The starting design is a 90-residue helical minibinder that lies against a largely loop-built surface of its target, a peptidase from Bacillaceae.

The target sequence is: MKLTEIKKSYDVIIPCGSACTPTLNLRRLGLRRFSLPLDWVYTESFAEVARLYKNQFKEYMELRNLTLVDGSGTYFDDDVDINAVNTYLVRDNHYKVTSVHDFPILPDKEWFETYPYFKENLDKRIARFNETINNSDSILFVRWSTKYDQAYLFHQAMQDMLKEKEFNVLILVPSDEATSISELEWNLENVCVLEVPNQIWDEAIWDHVYSGIQLNSLD

The starting binder sequence is: SREEELLEGLEELVRRFRVAYLEGNEVTRREFIQEFVRLLSKFYPGAFMPKEDSDDLFSLLEEYLESGDERVIEEIKEFVREFLKSQRNQ

A model of the two together, with the target as the first chain:
């Protein structure tokens, strides 16, 4: 599928990793209306994202599946400037997804003491994801970094899950050698694959890729 | 540029930690990386630093703390440039 065919209006645009930069640029460009469950996480595997969606988030981020990973981020909420607070990195071993922005490092508190607040907010985002999927007739998924075999599995899973709903998948494959954006021929229906310079923070890449993509009116 | 401003702030941060080190204060990986990640997030919202990158960056800081060699500051800056260049928001 060519990039020009992707550049249309959708009922929802769903960032699905591998990082939060697709989400940041959707928000910056007015292509995001509300919070979704994978907006601010690191996802190691696109096939695991497919499994997570197929399982309807069953067992996702359950406390018994969480492990503390060494490293640091900053606390991030859509509604506030909170980058002054560091976070723990917390990995869900069931789906290989790492929370980067959800567990603040607070004085005199253990990492898990904020889990009830985290879980309450996550459950709201999951409920909204399920409602959005059910109410949408046209969906765009956006992924930074994957391989052909992972994209194939994701595409199959979405065909099974979404049935008669229209969906497209936009994939950006970073390359150290690429100096411009070009299309790759993976020959997957409804999947647009772009080779891009390996510069995830370059807003010009996202401006070019997202240009001409719109959200349908809610009316 | 945004990158140049970050690297300028990084150099200032590195020099502050050397002053603390020379004054006999403990310098920890956790404190340095947390301060760096807060600095990083001012310019690159949503950025984070996983353990492997944190360990490597802190090893460069330790080399500077012990040697005082100004060339190590440039190695630290180059490490961060490469970190930003290929990041998937690890």
């Amino acid at each position: 599928m060519k990039l020009t065919e992707i550049k249309k209006s959708y009922d929802v645009i769903i960032p699905c990793g591998s990082a939060c930069t697709p989400t940041l640029n959707l928000r910056r460009l007015g292509l995001r209306r509300f919070s979704l469950p994978l907006d601010w996480v690191y996802t190691e595997s696109f096939a695991e994202v497919a499994r997570l969606y197929k399982n309807q988030f069953k067992e996702y981020m359950e406390l018994r599946n969480l492990t503390l990973v060494d490293g640091s981020g900053t606390y991030f909420d859509d509604d506030v400037d909170i980058n002054a607070v560091n976070t723990y990195l917390v990995r869900d071993n069931h789906y290989k997804v790492t929370s980067v922005h959800d567990f603040p490092i607070l004085p005199d508190k253990e990492w898990f003491e904020t889990y009830p607040y985290f879980k309450e907010n996550l459950d709201k985002r999951i409920a909204r994801f399920n409602e959005t999927i059910n109410n949408s007739d046209s969906i765009l998924f956006v992924r930074w970094s994957t391989k052909y075999d992972q994209a194939y599995l994701f595409h199959q899973a979405m065909q099974d899950m979404l049935k008669e709903k229209e969906f497209n998948v936009l994939i950006l494959v970073p390359s150290d050698e690429a100096t411009s954006i070009s299309e790759l021929e993976w020959n997957l229906e409804n999947v647009c694959v772009l080779e891009v310079p390996n510069q995830i923070w370059d807003e010009a890449i996202w401006d070019h890729v997202y240009s001409g993509i719109q959200l349908n009116s809610l009316d | 540029s945004r990158e140049e401003e970050l690297l300028e702030g990084l150099e200032e941060l590195v020099r502050r930690f050397r002053v603390a080190y020379l004054e006999g204060n403990e310098v920890t990986r956790r404190e340095f990386i947390q301060e760096f990640v807060r600095l990083l997030s001012k310019f690159y919202p949503g950025a984070f630093m996983p353990k492997e990158d944190s360990d490597d960056l802190f090893s460069l800081l330790e080399e500077y703390l012990e040697s005082g060699d100004e060339r190590v500051i440039e190695e630290i800056k180059e490490f961060v440039r490469e970190f930003l260049k290929s990041q998937r928001n690890q």

The structures described here are computed rather than measured, so every effect on binding should be read as a prediction drawn from them.

The binder's second helix runs along the target's loops. From it, Arg29 forms a salt bridge with target Asp70, Val37 rests on target Ser72 and Gly73, Ser41 meets target Thr74, and Gln34 and Arg38 engage target Asn86. In the binder loop that follows, Tyr44 and Ala47 lie against target Trp201, and Phe48 sits among target Tyr42, Leu89 and Val100. The backbones of binder Gly46, Met49 and Lys51 hydrogen-bond to target His101, Ser72 and Asp70, respectively. Each round makes one or more substitutions in the best design so far, called the template, and is judged against it.

The first round changes tyrosine 44 to glutamine, and its predicted effect is to reduce binding greatly. The tyrosine lies against target Trp201, whereas the glutamine variant cannot be placed on the target with confidence. A flexible amide is probably a poor replacement for a broad ring beside the tryptophan. The template is unchanged.

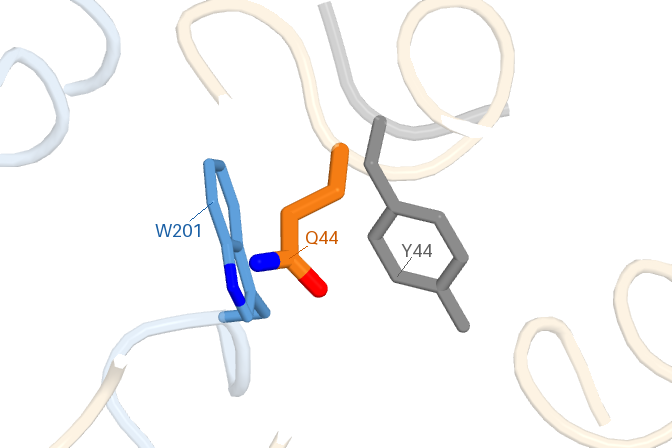
Tyrosine 44 to glutamine beside target Trp201, with the old side chain in gray, the new one in orange and target residues in blue. Throughout, dashed lines are the polar contacts of just the one model drawn; the description keeps to bonds found in a majority of the models.

Changing glutamine 34 to tyrosine and valine 37 to serine yields a much looser binder in the prediction. In the template, these second-helix residues cover target Asn86, Ser72 and Gly73, but the variant has no reliable binding arrangement. Either added bulk at 34 or lost nonpolar surface at 37 could be responsible, and neither substitution is kept.

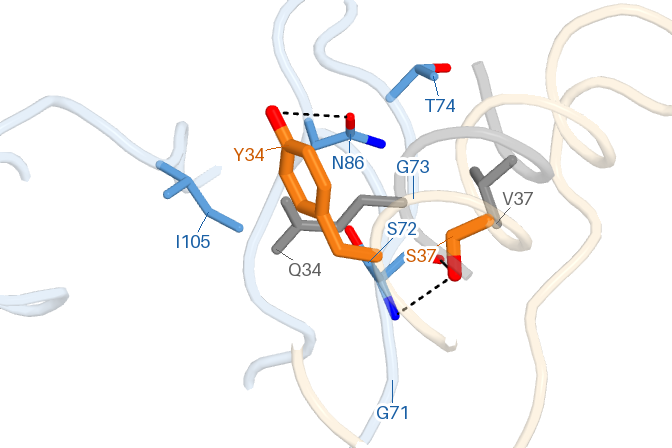
Glutamine 34 to tyrosine and valine 37 to serine, with target Gly71 to Thr74, Asn86 and Ile105.

With the template as the baseline, serine 41 to alanine raises predicted affinity. The alanine keeps the serine's contact with target Thr74 and also meets target Asn83. The serine makes no hydrogen bond to the target, so removing its hydroxyl may spare the cost of burying a polar group, and alanine also suits a helix better. This variant becomes the template.

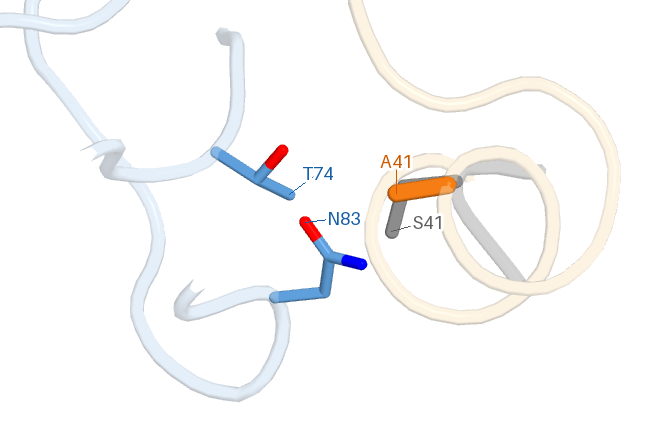
Serine 41 to alanine, with target Thr74 and Asn83.

Next comes methionine 49 to isoleucine, and computed binding deteriorates sharply. Both residues make the same backbone-to-backbone hydrogen bond from the binder loop to target Ser72, so the contacts do not explain the loss. Methionine stays.

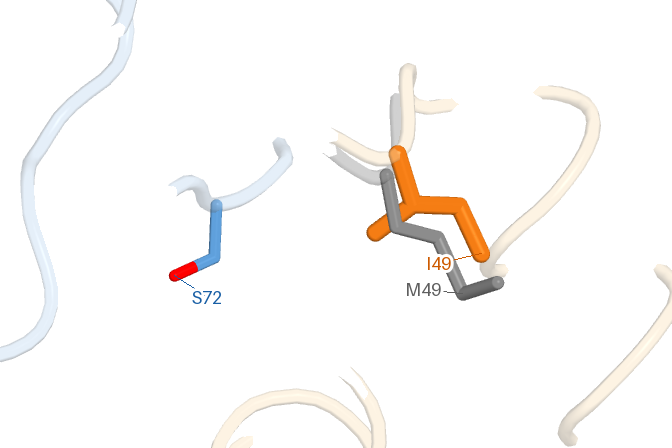
Methionine 49 to isoleucine, with target Ser72.

The expected consequence of glutamine 34 to asparagine, together with lysine 85 to arginine, is strengthened binding. Asn34 retains the packing and backbone hydrogen bond to target Asn86, and its shorter side chain adds a hydrogen bond to target Ser72. On the fourth helix, Lys85 only grazes the target, while Arg85 bonds through its backbone to target Asn198. Either gain could account for the result, and both substitutions pass into the template.

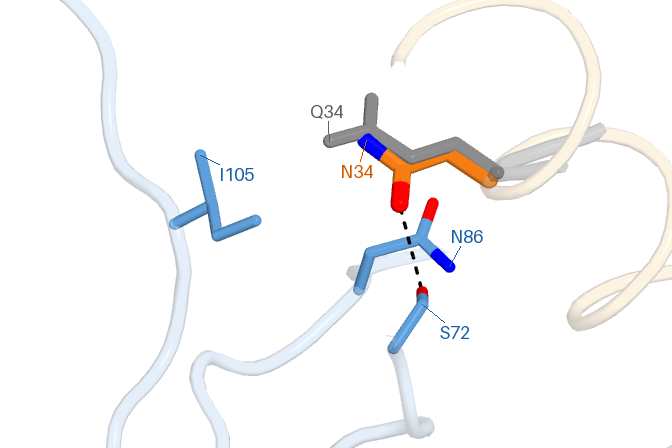
Glutamine 34 to asparagine, with target Ser72, Asn86 and Ile105.

What alanine 41 to phenylalanine and arginine 85 to lysine do to predicted binding is reduce it. In the current template, Ala41 sits against target Thr74 and Ile82. The phenylalanine keeps Thr74 and reaches target Phe76 and His101, but the bond from binder Gly46 to His101 disappears, as does the bond from position 85 to target Asn198. New contacts from binder Pro45 and Arg88 do not compensate. The ring may crowd the neighboring loop, although its effect cannot be separated from that of the lysine. The pair is discarded.

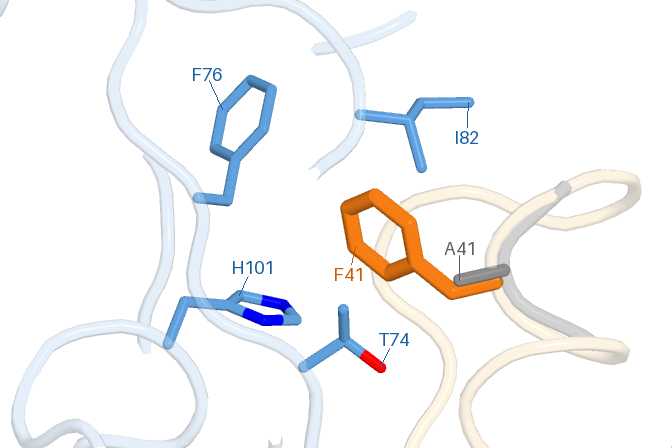
Alanine 41 to phenylalanine, with target Thr74, Phe76, Ile82 and His101.

Alanine 41 to aspartate, applied with leucine 84 to lysine, yields a looser binder in the model. The aspartate hydrogen-bonds to target Thr74 but gives up target Ile82. On the fourth helix, Lys84 lies against target Trp201, which the leucine now only brushes, and binder Pro45 and Arg88 also gain contacts. Partly burying new charges may cost more than these interactions return. The template stands.

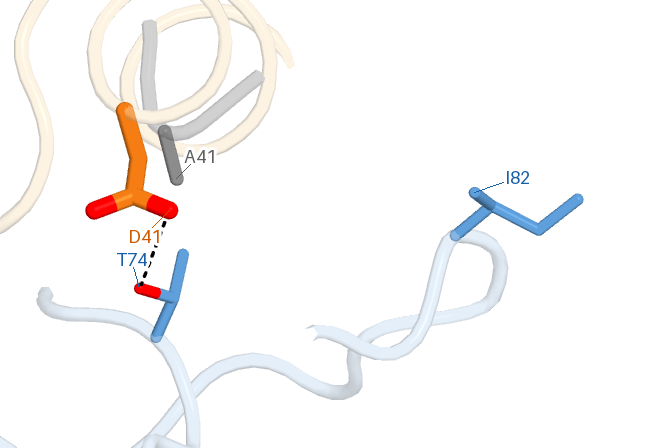
Alanine 41 to aspartate, with target Thr74 and Ile82.

Against the same baseline, tyrosine 44 to methionine, methionine 49 to leucine and asparagine 89 to leucine lower predicted affinity substantially. Met44 still meets target Trp201, and Leu49 keeps the backbone pairing with target Ser72. However, position 89 in the binder's tail loses its backbone bond to target Tyr42, and the salt bridge from binder Arg29 to target Asp70 breaks. The loss cannot be assigned to any one substitution, and all are dropped.

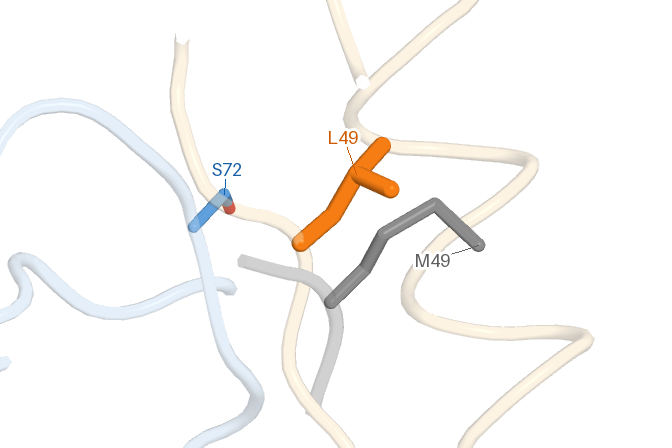
Methionine 49 to leucine, with target Ser72.

When alanine 47 is changed to leucine and phenylalanine 48 to asparagine, modeled binding deteriorates severely. The alanine fits against target Trp201 and the phenylalanine among target Tyr42, Leu89 and Val100, but the variant finds no dependable position on the target. Asparagine would supply little of the ring's hydrophobic surface, and leucine may be too large beside the tryptophan. Neither is retained.

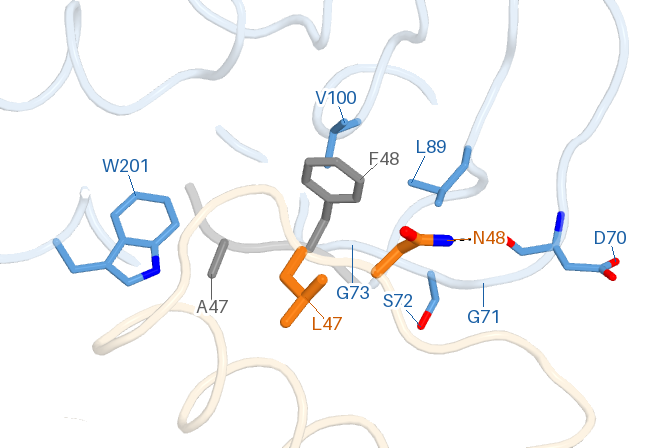
Alanine 47 to leucine and phenylalanine 48 to asparagine, with target Asp70 to Gly73, Leu89, Val100 and Trp201.

The predicted consequence of valine 37 to glycine is greatly weakened binding. Without the valine side chain covering target Ser72 and Gly73, the complex is no longer modeled with confidence. Glycine both removes packing surface and tends to destabilize helices. The result suggests that serine at this position may also have contributed to the loss in the second round. Valine remains.

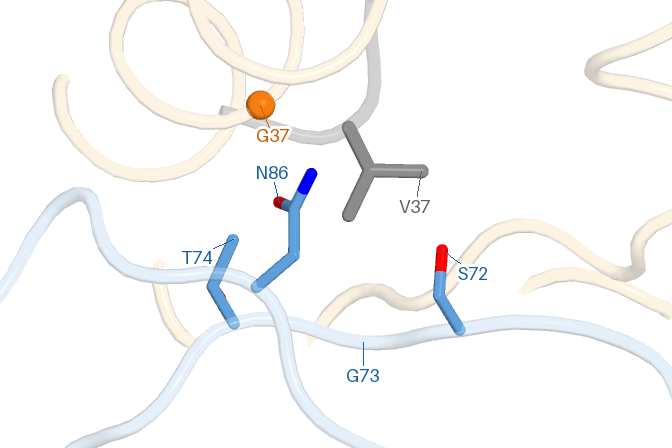
Valine 37 to glycine, with target Ser72, Gly73, Thr74 and Asn86.

Arginine 88 to threonine does essentially nothing to predicted binding. The arginine, in the binder's tail, has no persistent contact with the target, and the threonine only skims residues such as target Tyr42, Trp144 and Ile200. Neither side chain appears to contribute much, and the template keeps arginine.

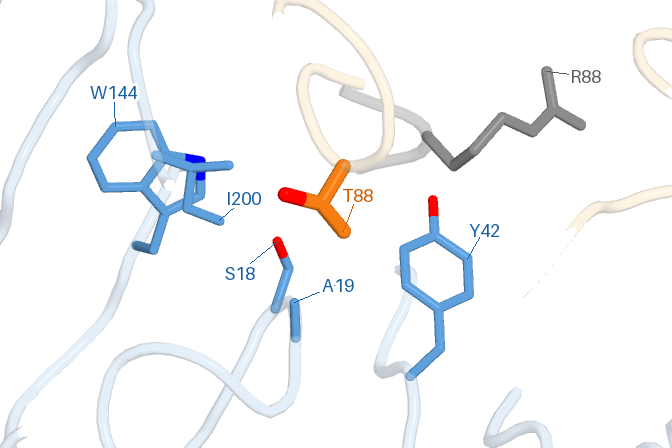
Arginine 88 to threonine, with target Ser18, Ala19, Tyr42, Trp144 and Ile200.

Glycine 46 to tryptophan yields a binder computed to be far looser. The backbone bond to target His101 survives, and the indole adds contacts with target Cys20, Leu24, Trp40, Phe76, Ile82 and His101. This extra packing evidently does not help. One possibility is that the ring is forced into too little room, and another is that the loop needs a backbone shape that glycine adopts more easily. Glycine is retained.

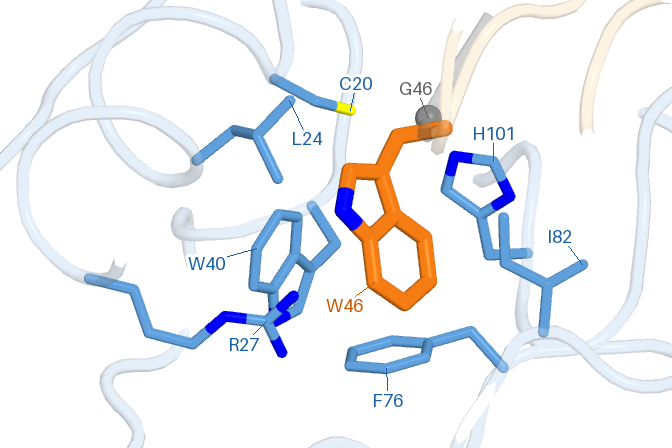
Glycine 46 to tryptophan, with target Cys20, Leu24, Arg27, Trp40, Phe76, Ile82 and His101.

Relative to the template, asparagine 34 to alanine lowers expected affinity by a large margin. The backbone bond to target Asn86 remains, but the packing against that residue and the hydrogen bond to target Ser72 are gone. This isolates the asparagine side chain as important, probably because it links two target loops, although it does not show how the earlier gain divides between Asn34 and Arg85. Asparagine stays.

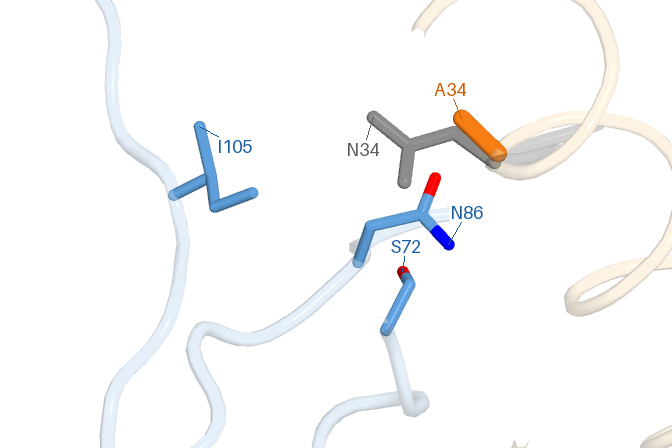
Asparagine 34 to alanine, with target Ser72, Asn86 and Ile105.

With arginine 29 to lysine, isoleucine 33 to phenylalanine and arginine 88 to leucine, predicted binding deteriorates markedly. Lys29 does not sustain the salt bridge with target Asp70, and Phe33 loses the isoleucine's faint contact with target Ser72. Binder Asn34 also loses its hydrogen bonds, and binder Arg38 its packing on target Asn86. Leu88 gains target Ala19 and Tyr42, and binder Pro45 gains target Leu24, but these apparently cannot offset a loosened second helix. None of the substitutions is carried forward.

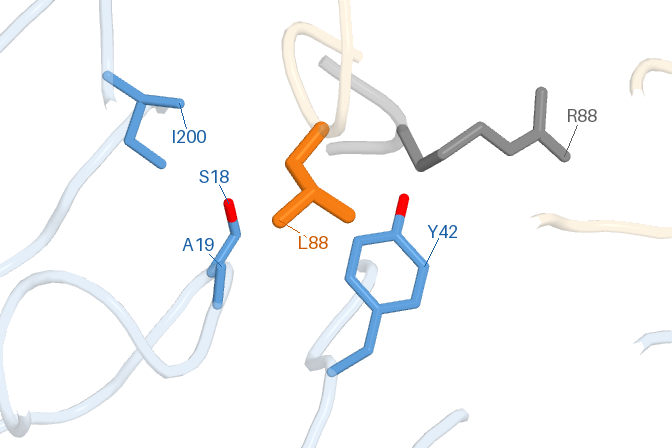
Arginine 88 to leucine, with target Ser18, Ala19, Tyr42 and Ile200.

The modeled consequence of lysine 51 to proline, glutamine 87 to glycine and asparagine 89 to serine is strengthened binding. Pro51, at the start of the third helix, gives up the lysine's backbone bond to target Asp70 but rests against both Asp70 and Val69 of the target. Gly87, like the glutamine, has little contact, while Ser89 exchanges a backbone bond to target Tyr42 for a hydrogen bond to target Trp201. Elsewhere, binder Ser86 bonds to target Asn198, Gln90 bonds to the backbone of target Cys20, and Arg38 reaches target Asn83. Proline may stiffen the start of its helix while glycine lets the tail resettle, but their contributions are not isolated. All three enter the template.

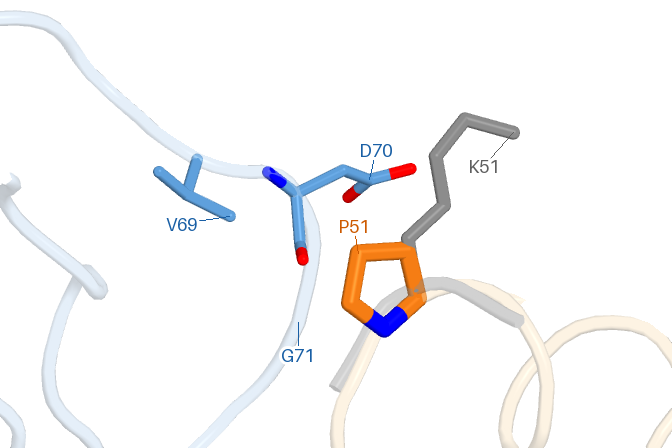
Lysine 51 to proline, with target Val69, Asp70 and Gly71.

The effect of asparagine 34 to tyrosine with phenylalanine 48 to tyrosine is to reduce predicted binding. Tyr34 spreads over target Ser72, Asn86 and Ile105 but lacks the asparagine's hydrogen bond to Ser72. Tyr48 keeps target Leu89 and Val100 but loses target Tyr42, perhaps because its hydroxyl shifts the ring. Either loss could matter, and the template is unchanged.

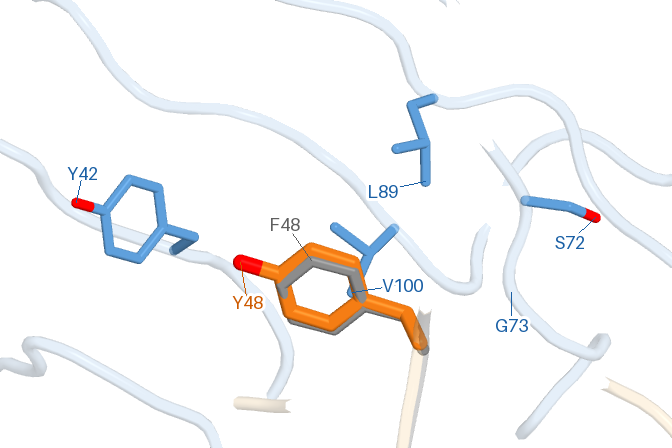
Phenylalanine 48 to tyrosine, with target Tyr42, Ser72, Gly73, Leu89 and Val100.

Methionine 49 to isoleucine, now applied to this later template, yields a binder predicted to be about equivalent. The backbone pairing with target Ser72 persists, and the isoleucine also lies against that residue. The same substitution caused a large predicted loss earlier, so its effect seems to depend on the surrounding sequence, though the contacts do not reveal why. Methionine is kept.

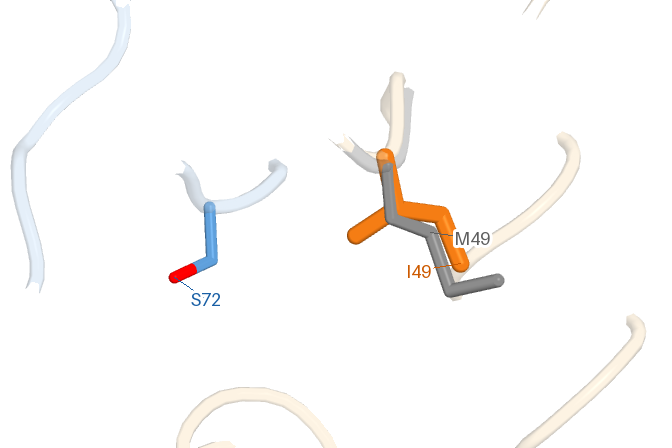
Methionine 49 to isoleucine in the later template, with target Ser72.

The best design overall therefore carries glutamine 34 to asparagine, serine 41 to alanine, lysine 51 to proline, lysine 85 to arginine, glutamine 87 to glycine and asparagine 89 to serine. It is predicted to bind far better than the starting design, and its interface is modeled with confidence.

Its sequence is: SREEELLEGLEELVRRFRVAYLEGNEVTRREFINEFVRLLAKFYPGAFMPPEDSDDLFSLLEEYLESGDERVIEEIKEFVREFLRSGRSQ

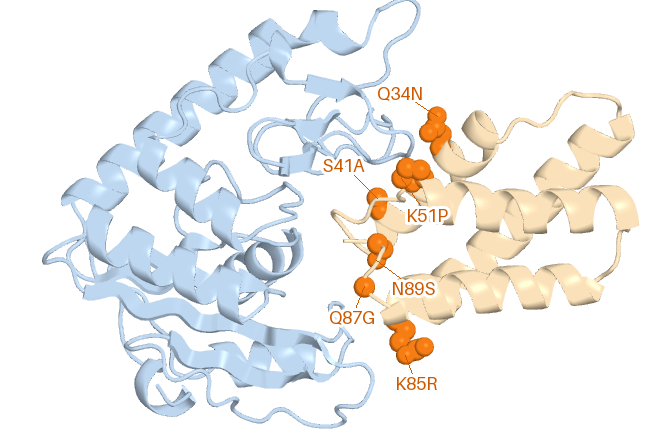
The final complex, with the target in pale blue, the binder in pale orange and the side chains that differ from the start as orange spheres.

Taken together, the predictions favor a close-fitting second helix and an intact loop after it. On the helix, the clearest preferences are for a short amide at binder position 34 between target Ser72 and Asn86, valine at 37 over target Ser72 and Gly73, and a small nonpolar residue at 41 against target Thr74. Arginines at 29 and 38 accompany them, engaging target Asp70 and Asn86. In the loop, the predictions favor tyrosine at 44 against target Trp201 and glycine at 46 beside target His101. Position 49 pairs with target Ser72 through its backbone, and methionine is the safest choice there.

Less certainly, because these residues were changed only in combination, the models favor alanine at 47, phenylalanine at 48 among the target's hydrophobic side chains, proline at 51, arginine at 85, and a flexible, polar tail that bonds to target Cys20, Thr21, Asn198 and Trp201. They disfavor trimming the side chain at 34 or 37, placing bulk at 46, and designs with a large or charged residue at 41. Additional contacts alone are a poor guide, since several variants that gain them are predicted to bind less well.